Reshaping a nanobody against an Aureispira SRPBCC protein

The starting design is a 116-residue nanobody that sits against a largely hydrophobic helical surface of its target, an SRPBCC domain-containing protein from Aureispira. All structures and binding effects described here are computed, not measured.

Target sequence: MSKNKIESKITIHAPIETVWAVLSNFEKYHEWNSFTPKIELTNELGSTVGLHVRLNPRSSKTILQKETLLAWEEGERLEWGITDAWLVRTIRIQHLKAIDENTTEYYTSDAFEGPLTRLILFFYRTKIQIGFDDVCTGLKKQVEGL

Starting nanobody: QLQLVESGGGLVQAGGSMRLSCAASGSIRGYIMGWHRQAPGKQRELVAAILGGSTRYDDSVKGRFTISRDNTKNTVYLQMNSLKVEDTAVYYCARFNLAKLRFDYWGQGTQVTVSS

Computed backbone of the complex, before any changes:
């Protein structure tokens, strides 16, 4: 499982509601999320999510990845992924857990399956990992700087 | 629309060498490029892939084949050494589309025949 999964987590010194407010405010992602600085989303399960993914931190270029909104658990969890392609399927999980009333754990992962998984991870695992770590630190900085 | 044209195939004796070329009508910079092959009655298989300076090989060709590219000529190469009869196939060049997660542009193929 960990072979085909990329994950990151961070402890954020803020109440879970505050972290969720930043995480779910996609209009301001450009302020803190260097990996996906623009996300186009309607909160309707099964709808298309437009992810503008920045794989090279030294470049402003993004690629548009279209995915499906799989879960929206208010205050706690977001999931999206690619479920309808036979060559590669993905599930991105973002999850918040209250450690105490002023401390929240943010966890994110992307799990891959399908016959082209190894090709993609061979070339992109490190770039995606850096991107997820940057999401973690960007979210923490944005939330704690309020 | 991107066009890919393979060349350099032909007949070669086992143990010999051959170099295939794949000329692209547009930029291949920043794309995964792959060489695939299809032997008679078999499924097409990826044998080598390249992105930037990084390369990946199928175990059946590792150590014998080398993929490379020249971005200024928009050309991908496959150097095939120590050829075996089981390397006989049509060889295809293809470009990977990361947004769609598939190889979406293919060349017409070039025949490689390895005789014993």
């Amino acid at each position: 499982m960990s072979k085909n999964k990329i994950e990151s987590k961070i402890t954020i010194h803020a109440p879970i509601e505050t972290v969720w407010a930043v995480l779910s405010n996609f209009e301001k992602y450009h302020e803190w999320n260097s990996f996906t600085p623009k996300i186009e989303l309607t909160n309707e399960l099964g709808s298309t999510v437009g992810l503008h993914v920045r794989l090279n931190p030294r470049s402003s270029k993004t690629i548009l990845q279209k995915e499906t909104l799989l879960a929206w658990e208010e205050g706690e969890r977001l999931e999206w992924g690619i479920t309808d392609a036979w060559l590669v399927r993905t599930i991105r999980i973002q999850h918040l857990k209250a450690i105490d009333e002023n401390t929240t754990e943010y966890y994110t992962s992307d799990a891959f399956e399908g016959p082209l998984t190894r090709l993609i991870l061979f070339f992109y695992r490190t770039k995606i990992q850096i991107g997820f770590d940057d999401v973690c630190t960007g979210l923490k900085k944005q939330v704690e700087g309020l | 629309q991107l066009q890919l044209v393979e060349s350099g195939g032909g007949l070669v004796q086992a143990g010999g060498s051959m170099r295939l070329s794949c000329a692209a009508s547009g930029s291949i910079r920043g794309y995964i490029m792959g060489w695939h092959r299809q032997a008679p009655g078999k499924q097409r298989e990826l044998v080598a892939a390249i992105l930037g300076g990084s390369t990946r090989y199928d175990d059946s060709v590792k150590g014998r084949f080398t993929i490379s590219r020249d971005n200024t000529k928009n050309t991908v190469y496959l150097q095939m050494n120590s050829l075996k009869v089981e390397d006989t196939a049509v060889y295809y060049c293809a470009r990977f589309n990361l947004a769609k997660l598939r190889f979406d542009y293919w060349g017409q193929g070039t025949q490689v025949t390895v005789s014993s």

Numbering is sequential along each chain, with no antibody scheme. The nanobody's I32 in CDR1 and A49, L51 and S54 in CDR2 gather around target F123. Framework L46 joins F96 and F103 of CDR3 on target L119, while L98 and L101 reach beyond the helix to target I63 and V88. Each round makes swaps in the template, the best design so far.

Round 1: what does R to Y at position 56 do? This CDR2 arginine rests on target F122, close to the like charge of R118.

Result: the modelled interface improves, and Y56 enters the template. The tyrosine lies against target R118, L119, F122 and F123, probably relieving repulsion while covering more of the helix.

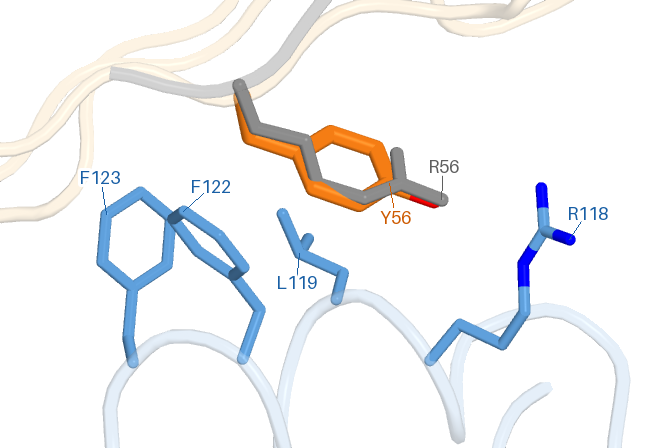
R to Y at position 56, with the old side chain gray, the new one orange, and target R118, L119, F122 and F123 blue. Only one of the repeated predictions is pictured each time, with dashes for its possible hydrogen bonds; some don't hold up in repeat predictions, and the text doesn't count them.

Round 2: how about L to W at position 101? This CDR3 leucine touches target V88 and I120.

Result: the modelled interface holds level, so the template stays. Tryptophan adds target Q65 and Y124 to those contacts, but binder A99 loses a backbone hydrogen bond to Q65, which may cancel the gain.

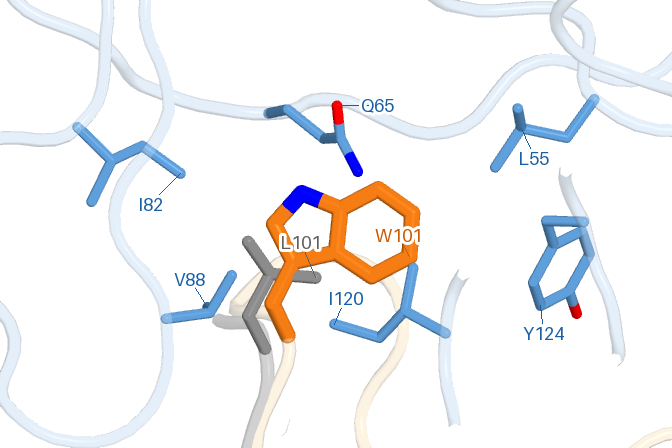
L to W at position 101, beside target Q65, V88, I120 and Y124.

Round 3: what about L to R at position 101, putting a charge where leucine meets target V88 and I120?

Result: the swap is computed to be unfavorable and is dropped. Arginine forms a hydrogen bond with target Q65 and a salt bridge with E67, but leaves V88 and I120, and binder L98, A99 and F103 also lose contacts. The polar gains apparently fail to cover these losses.

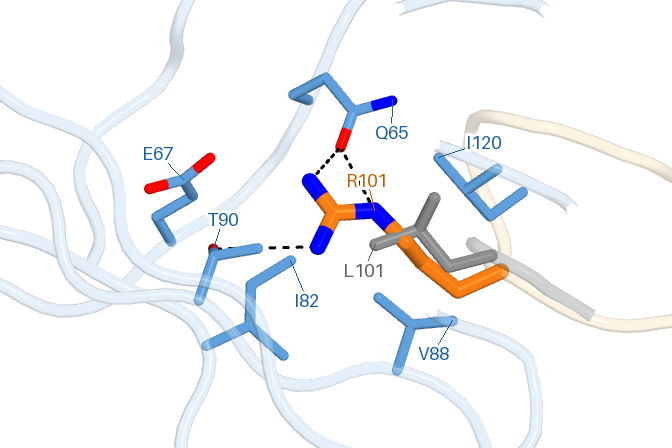
L to R at position 101, among target Q65, E67, V88 and I120.

Round 4: what follows from Y to L at position 56? The tyrosine spans target R118, L119, F122 and F123.

Result: the swap is computed to be about neutral, and Y56 stays. Leucine keeps all those partners except R118, suggesting that hydrophobic bulk without a positive charge matters more here than the ring.

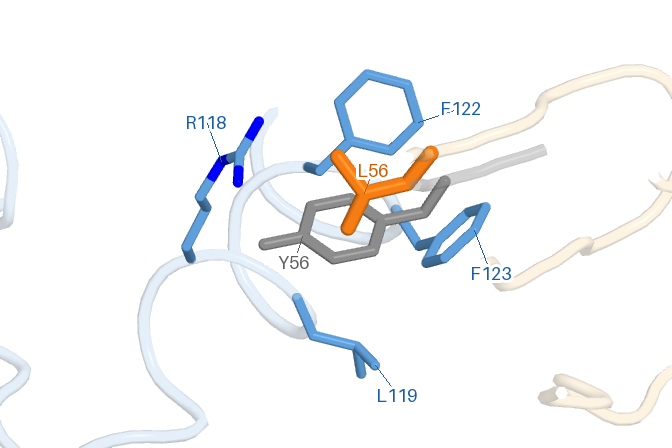
Y to L at position 56, against target R118, L119, F122 and F123.

Round 5: how do I to Y at position 32, L to I at position 98 and R to Y at position 102 fare together? I32 contacts target F123 and Y124, L98 contacts I63 and Y124, and R102 grazes L87.

Result: the modelled interface deteriorates sharply, and none is kept. The nanobody cannot be placed reliably, so there are no contacts to interpret or to single out a cause.

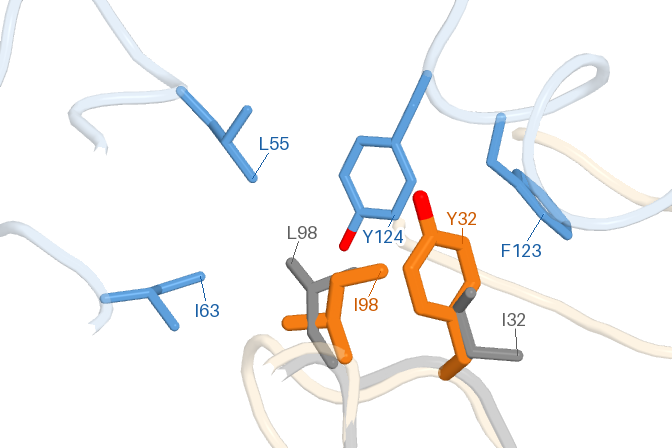
L to I at position 98 and I to Y at position 32, with target L55, I63, F123 and Y124.

Round 6: what comes of S to G at position 54, K to Y at position 100 and L to F at position 101? S54 sits on target F123, K100 has no consistent partner, and L101 meets V88 and I120.

Result: the set is computed to be strongly unfavorable and is discarded. Y100 reaches target K66 and F101 adds Q65 and I82, while G54 nearly loses F123. Thinner packing there or a more flexible CDR2 could contribute, but the effects cannot be separated.

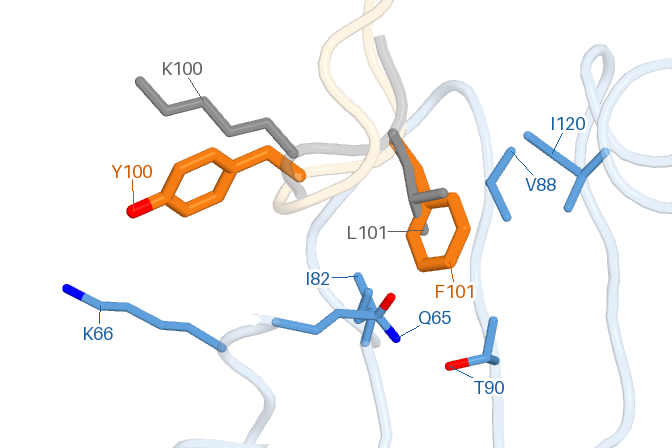
L to F at position 101 and K to Y at position 100, near target Q65, K66, I82, V88 and I120.

Round 7: what does I to L at position 50 do? This CDR2 residue only brushes target F123.

Result: the modelled interface is essentially unchanged, and I50 stays. Leucine is just as peripheral, which probably explains the indifference.

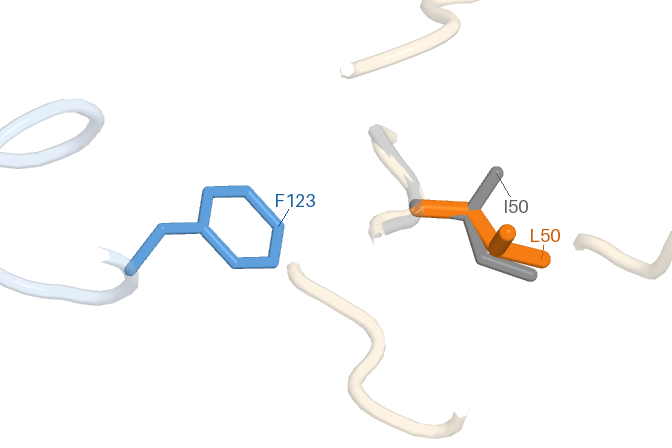
I to L at position 50, near target F123.

Round 8: how about S to L at position 54, Y to L at position 56 and L to R at position 101? S54 touches target F123, Y56 covers R118, L119, F122 and F123, and L101 meets V88 and I120.

Result: the modelled interface deteriorates greatly, leaving the template as it is. Both leucines remain on the helix. R101 pairs with target E67 but leaves I120, and binder L98 and A99 lose contacts. The echo of round 3 suggests that arginine accounts for part of the damage.

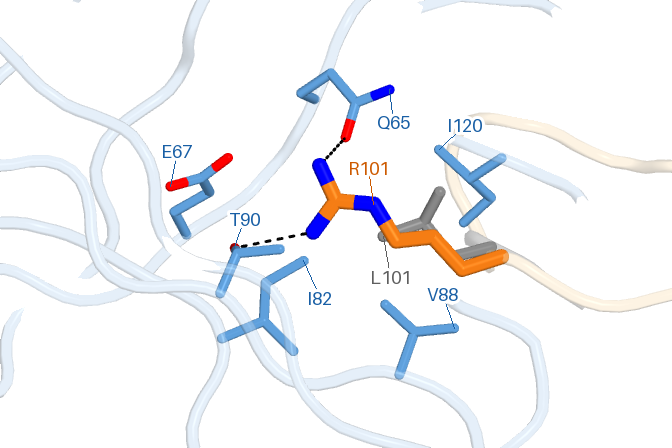
L to R at position 101, with target Q65, E67, T90 and I120.

Round 9: what happens with F to N at position 96, R to K at position 102 and F to I at position 103? In the template, these residues respectively press on target I120, skim L87 and cover L119.

Result: the trio is computed to be highly unfavorable and is set aside. N96 only grazes target L116 and L119, K102 has no stable partner, and I103 moves to L87 and L116. Losing aromatic cover on the helix is a plausible cause.

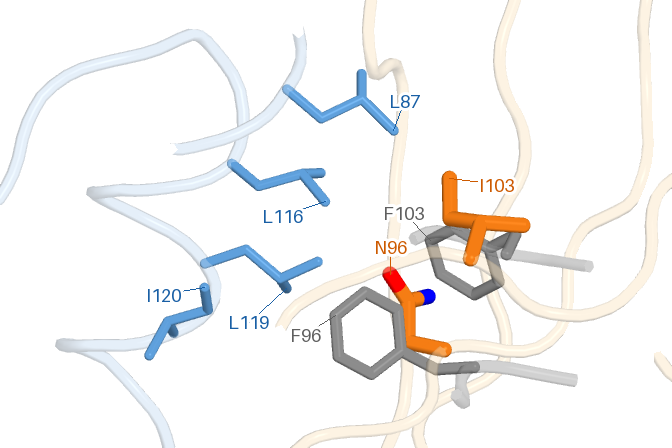
F to I at position 103 and F to N at position 96, beside target L87, L116, L119 and I120.

Round 10: what about I to T at position 32, where isoleucine lies against target F123 and Y124?

Result: the modelled interface deteriorates severely, so I32 stays. Threonine still touches F123 and hydrogen bonds to Y124, but the nanobody shifts. A smaller, polar side chain seems to seat it poorly on these rings.

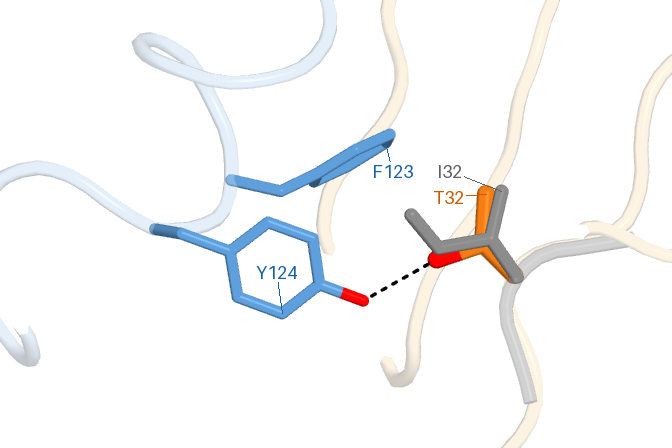
I to T at position 32, against target F123 and Y124.

Round 11: how do S to E at position 54, N to D at position 97 and L to D at position 98 fare? S54 touches target F123, N97 has no consistent partner, and L98 rests on I63 and Y124.

Result: the combination is computed to be favorable, and all three join the template. E54 stays on target F123, and D97 still lacks a partner. D98 keeps leucine's contacts and adds a hydrogen bond to target Y124 and a backbone one to Q65, as binder A99 loses its own to Q65. These bonds may help, though no swap is isolated.

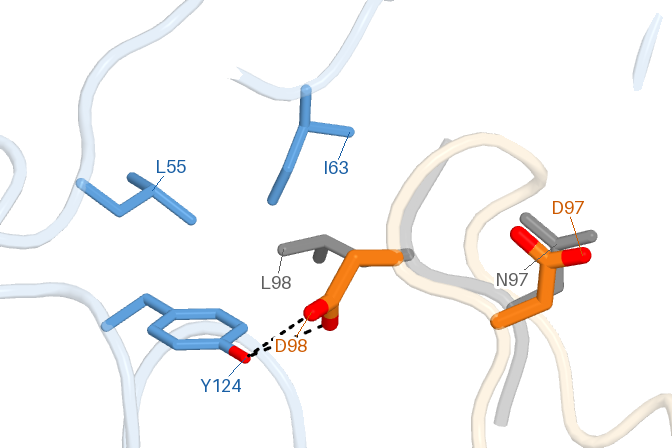
L to D at position 98 and N to D at position 97, near target L55, I63 and Y124.

Round 12: what does D to A at position 98 do? The aspartate touches target I63 and bonds to Y124 and Q65.

Result: the modelled interface deteriorates, and D98 stays. Alanine retains only the backbone bond to Q65, suggesting that aspartate's side chain contributes through packing, its bond to Y124, or both.

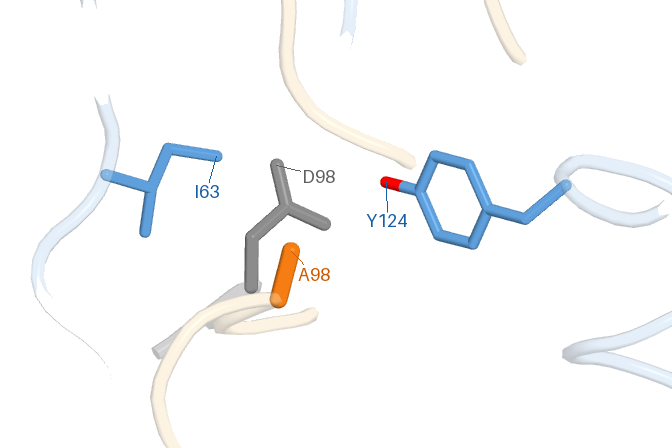
D to A at position 98, beside target I63 and Y124.

Round 13: how does L to W at position 101 fare in the current template? The leucine still contacts target V88 and I120.

Result: the modelled interface improves, and W101 is carried forward. Its broad ring keeps both partners and reaches target L55, Q65 and Y124. Binder D98 also gains L55, while L51 loses Y124. The difference from round 2 may be that this template has no A99 hydrogen bond left to lose.

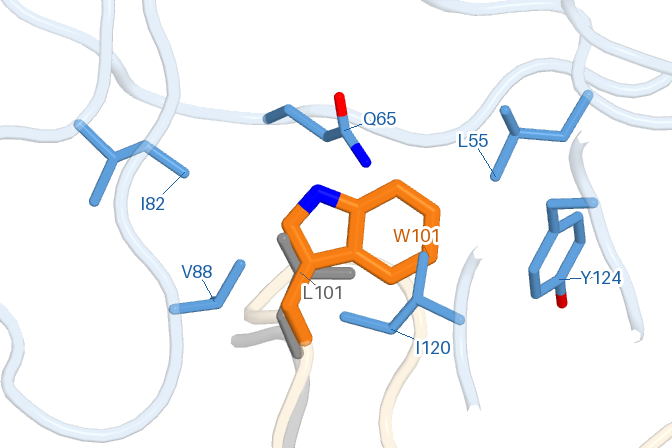
L to W at position 101, among target L55, Q65, V88, I120 and Y124.

Round 14: what comes of Y to T at position 56, D to S at position 98 and F to N at position 103? Y56 covers target R118, L119, F122 and F123, D98 engages L55, I63, Q65 and Y124, and F103 touches L119.

Result: computed to be strongly unfavorable, the set is dropped. T56 keeps only target L119, S98 keeps only Y124, and N103 brushes L87. The nanobody shifts, taking its I32 and A49 off target F123. The smaller polar side chains probably leave too little packing to hold it in place.

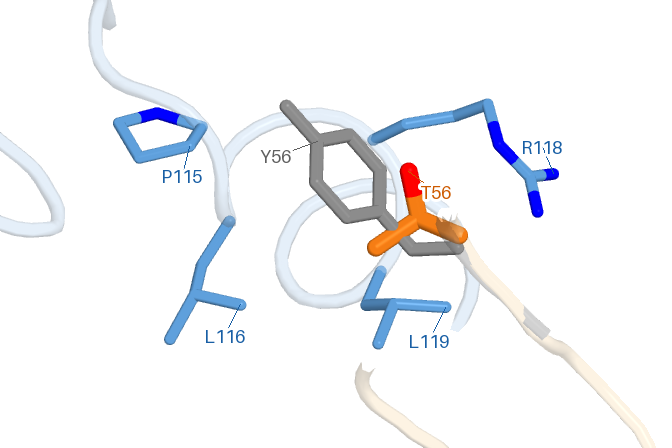
Y to T at position 56, with the old binder overlaid on the new pose beside target P115, L116, R118 and L119.

Round 15: what about I to Y at position 32 alone? The isoleucine sits on target F123 and Y124.

Result: the modelled interface deteriorates drastically, and I32 remains. No reliable placement emerges, perhaps because tyrosine is too bulky here. This swap could be enough to explain round 5.

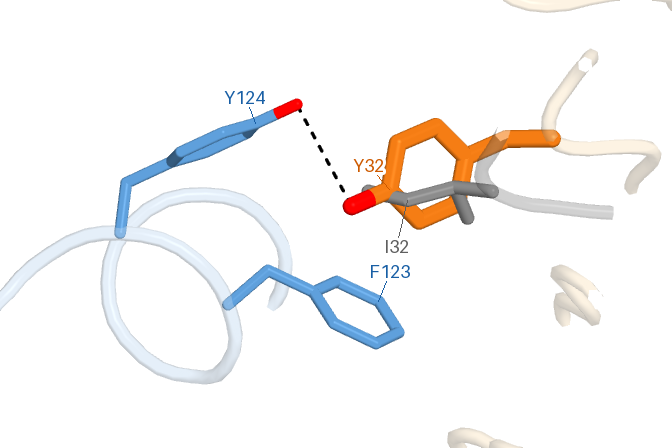
I to Y at position 32, with target F123 and Y124.

Round 16: what does A to V at position 99 do? The alanine lightly touches target I63, L64 and Q65.

Result: the swap is computed to be very unfavorable and is not kept. Valine only skims L64 and Q65, but neighboring binder D98 loses target L55 and Y124, including the hydrogen bond. The branched side chain may distort CDR3.

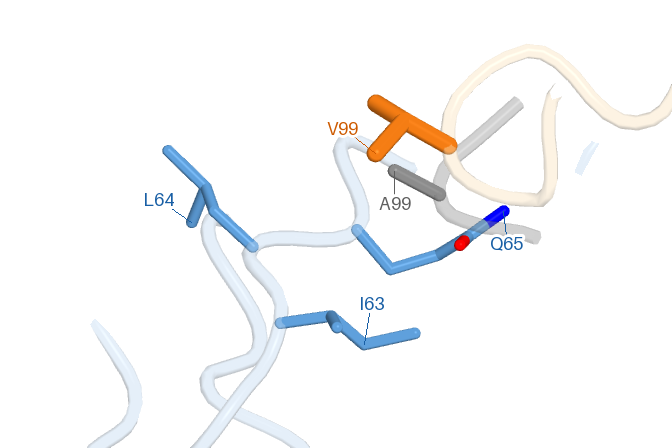
A to V at position 99, beside target I63, L64 and Q65.

The best design is the round 13 template, carrying E54, Y56, D97, D98 and W101. Its interface is confidently modelled and computed to be far more favorable than the starting one.

Final nanobody: QLQLVESGGGLVQAGGSMRLSCAASGSIRGYIMGWHRQAPGKQRELVAAILGGETYYDDSVKGRFTISRDNTKNTVYLQMNSLKVEDTAVYYCARFDDAKWRFDYWGQGTQVTVSS

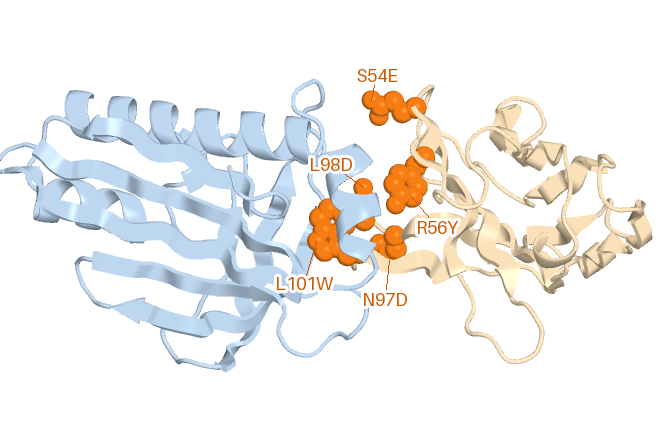
The final complex, with the target pale blue, the binder pale orange and the changed side chains as orange spheres.

The predictions favor a binder that covers target L119, I120, F122, F123 and Y124 with well-fitted hydrophobic side chains. On the nanobody, that means isoleucine at 32, tyrosine or leucine at 56, and probably phenylalanines at 96 and 103, supported by L46, A49 and L51. Toward target I63 and Q65, they favor aspartate at 98 for packing and hydrogen bonding, a small alanine at 99, and tryptophan at 101 once E54, D97 and D98 are present. They disfavor arginine at 56 or 101, threonine or tyrosine at 32, alanine at 98, valine at 99, and combinations that trade the interface's aromatic rings for small polar groups.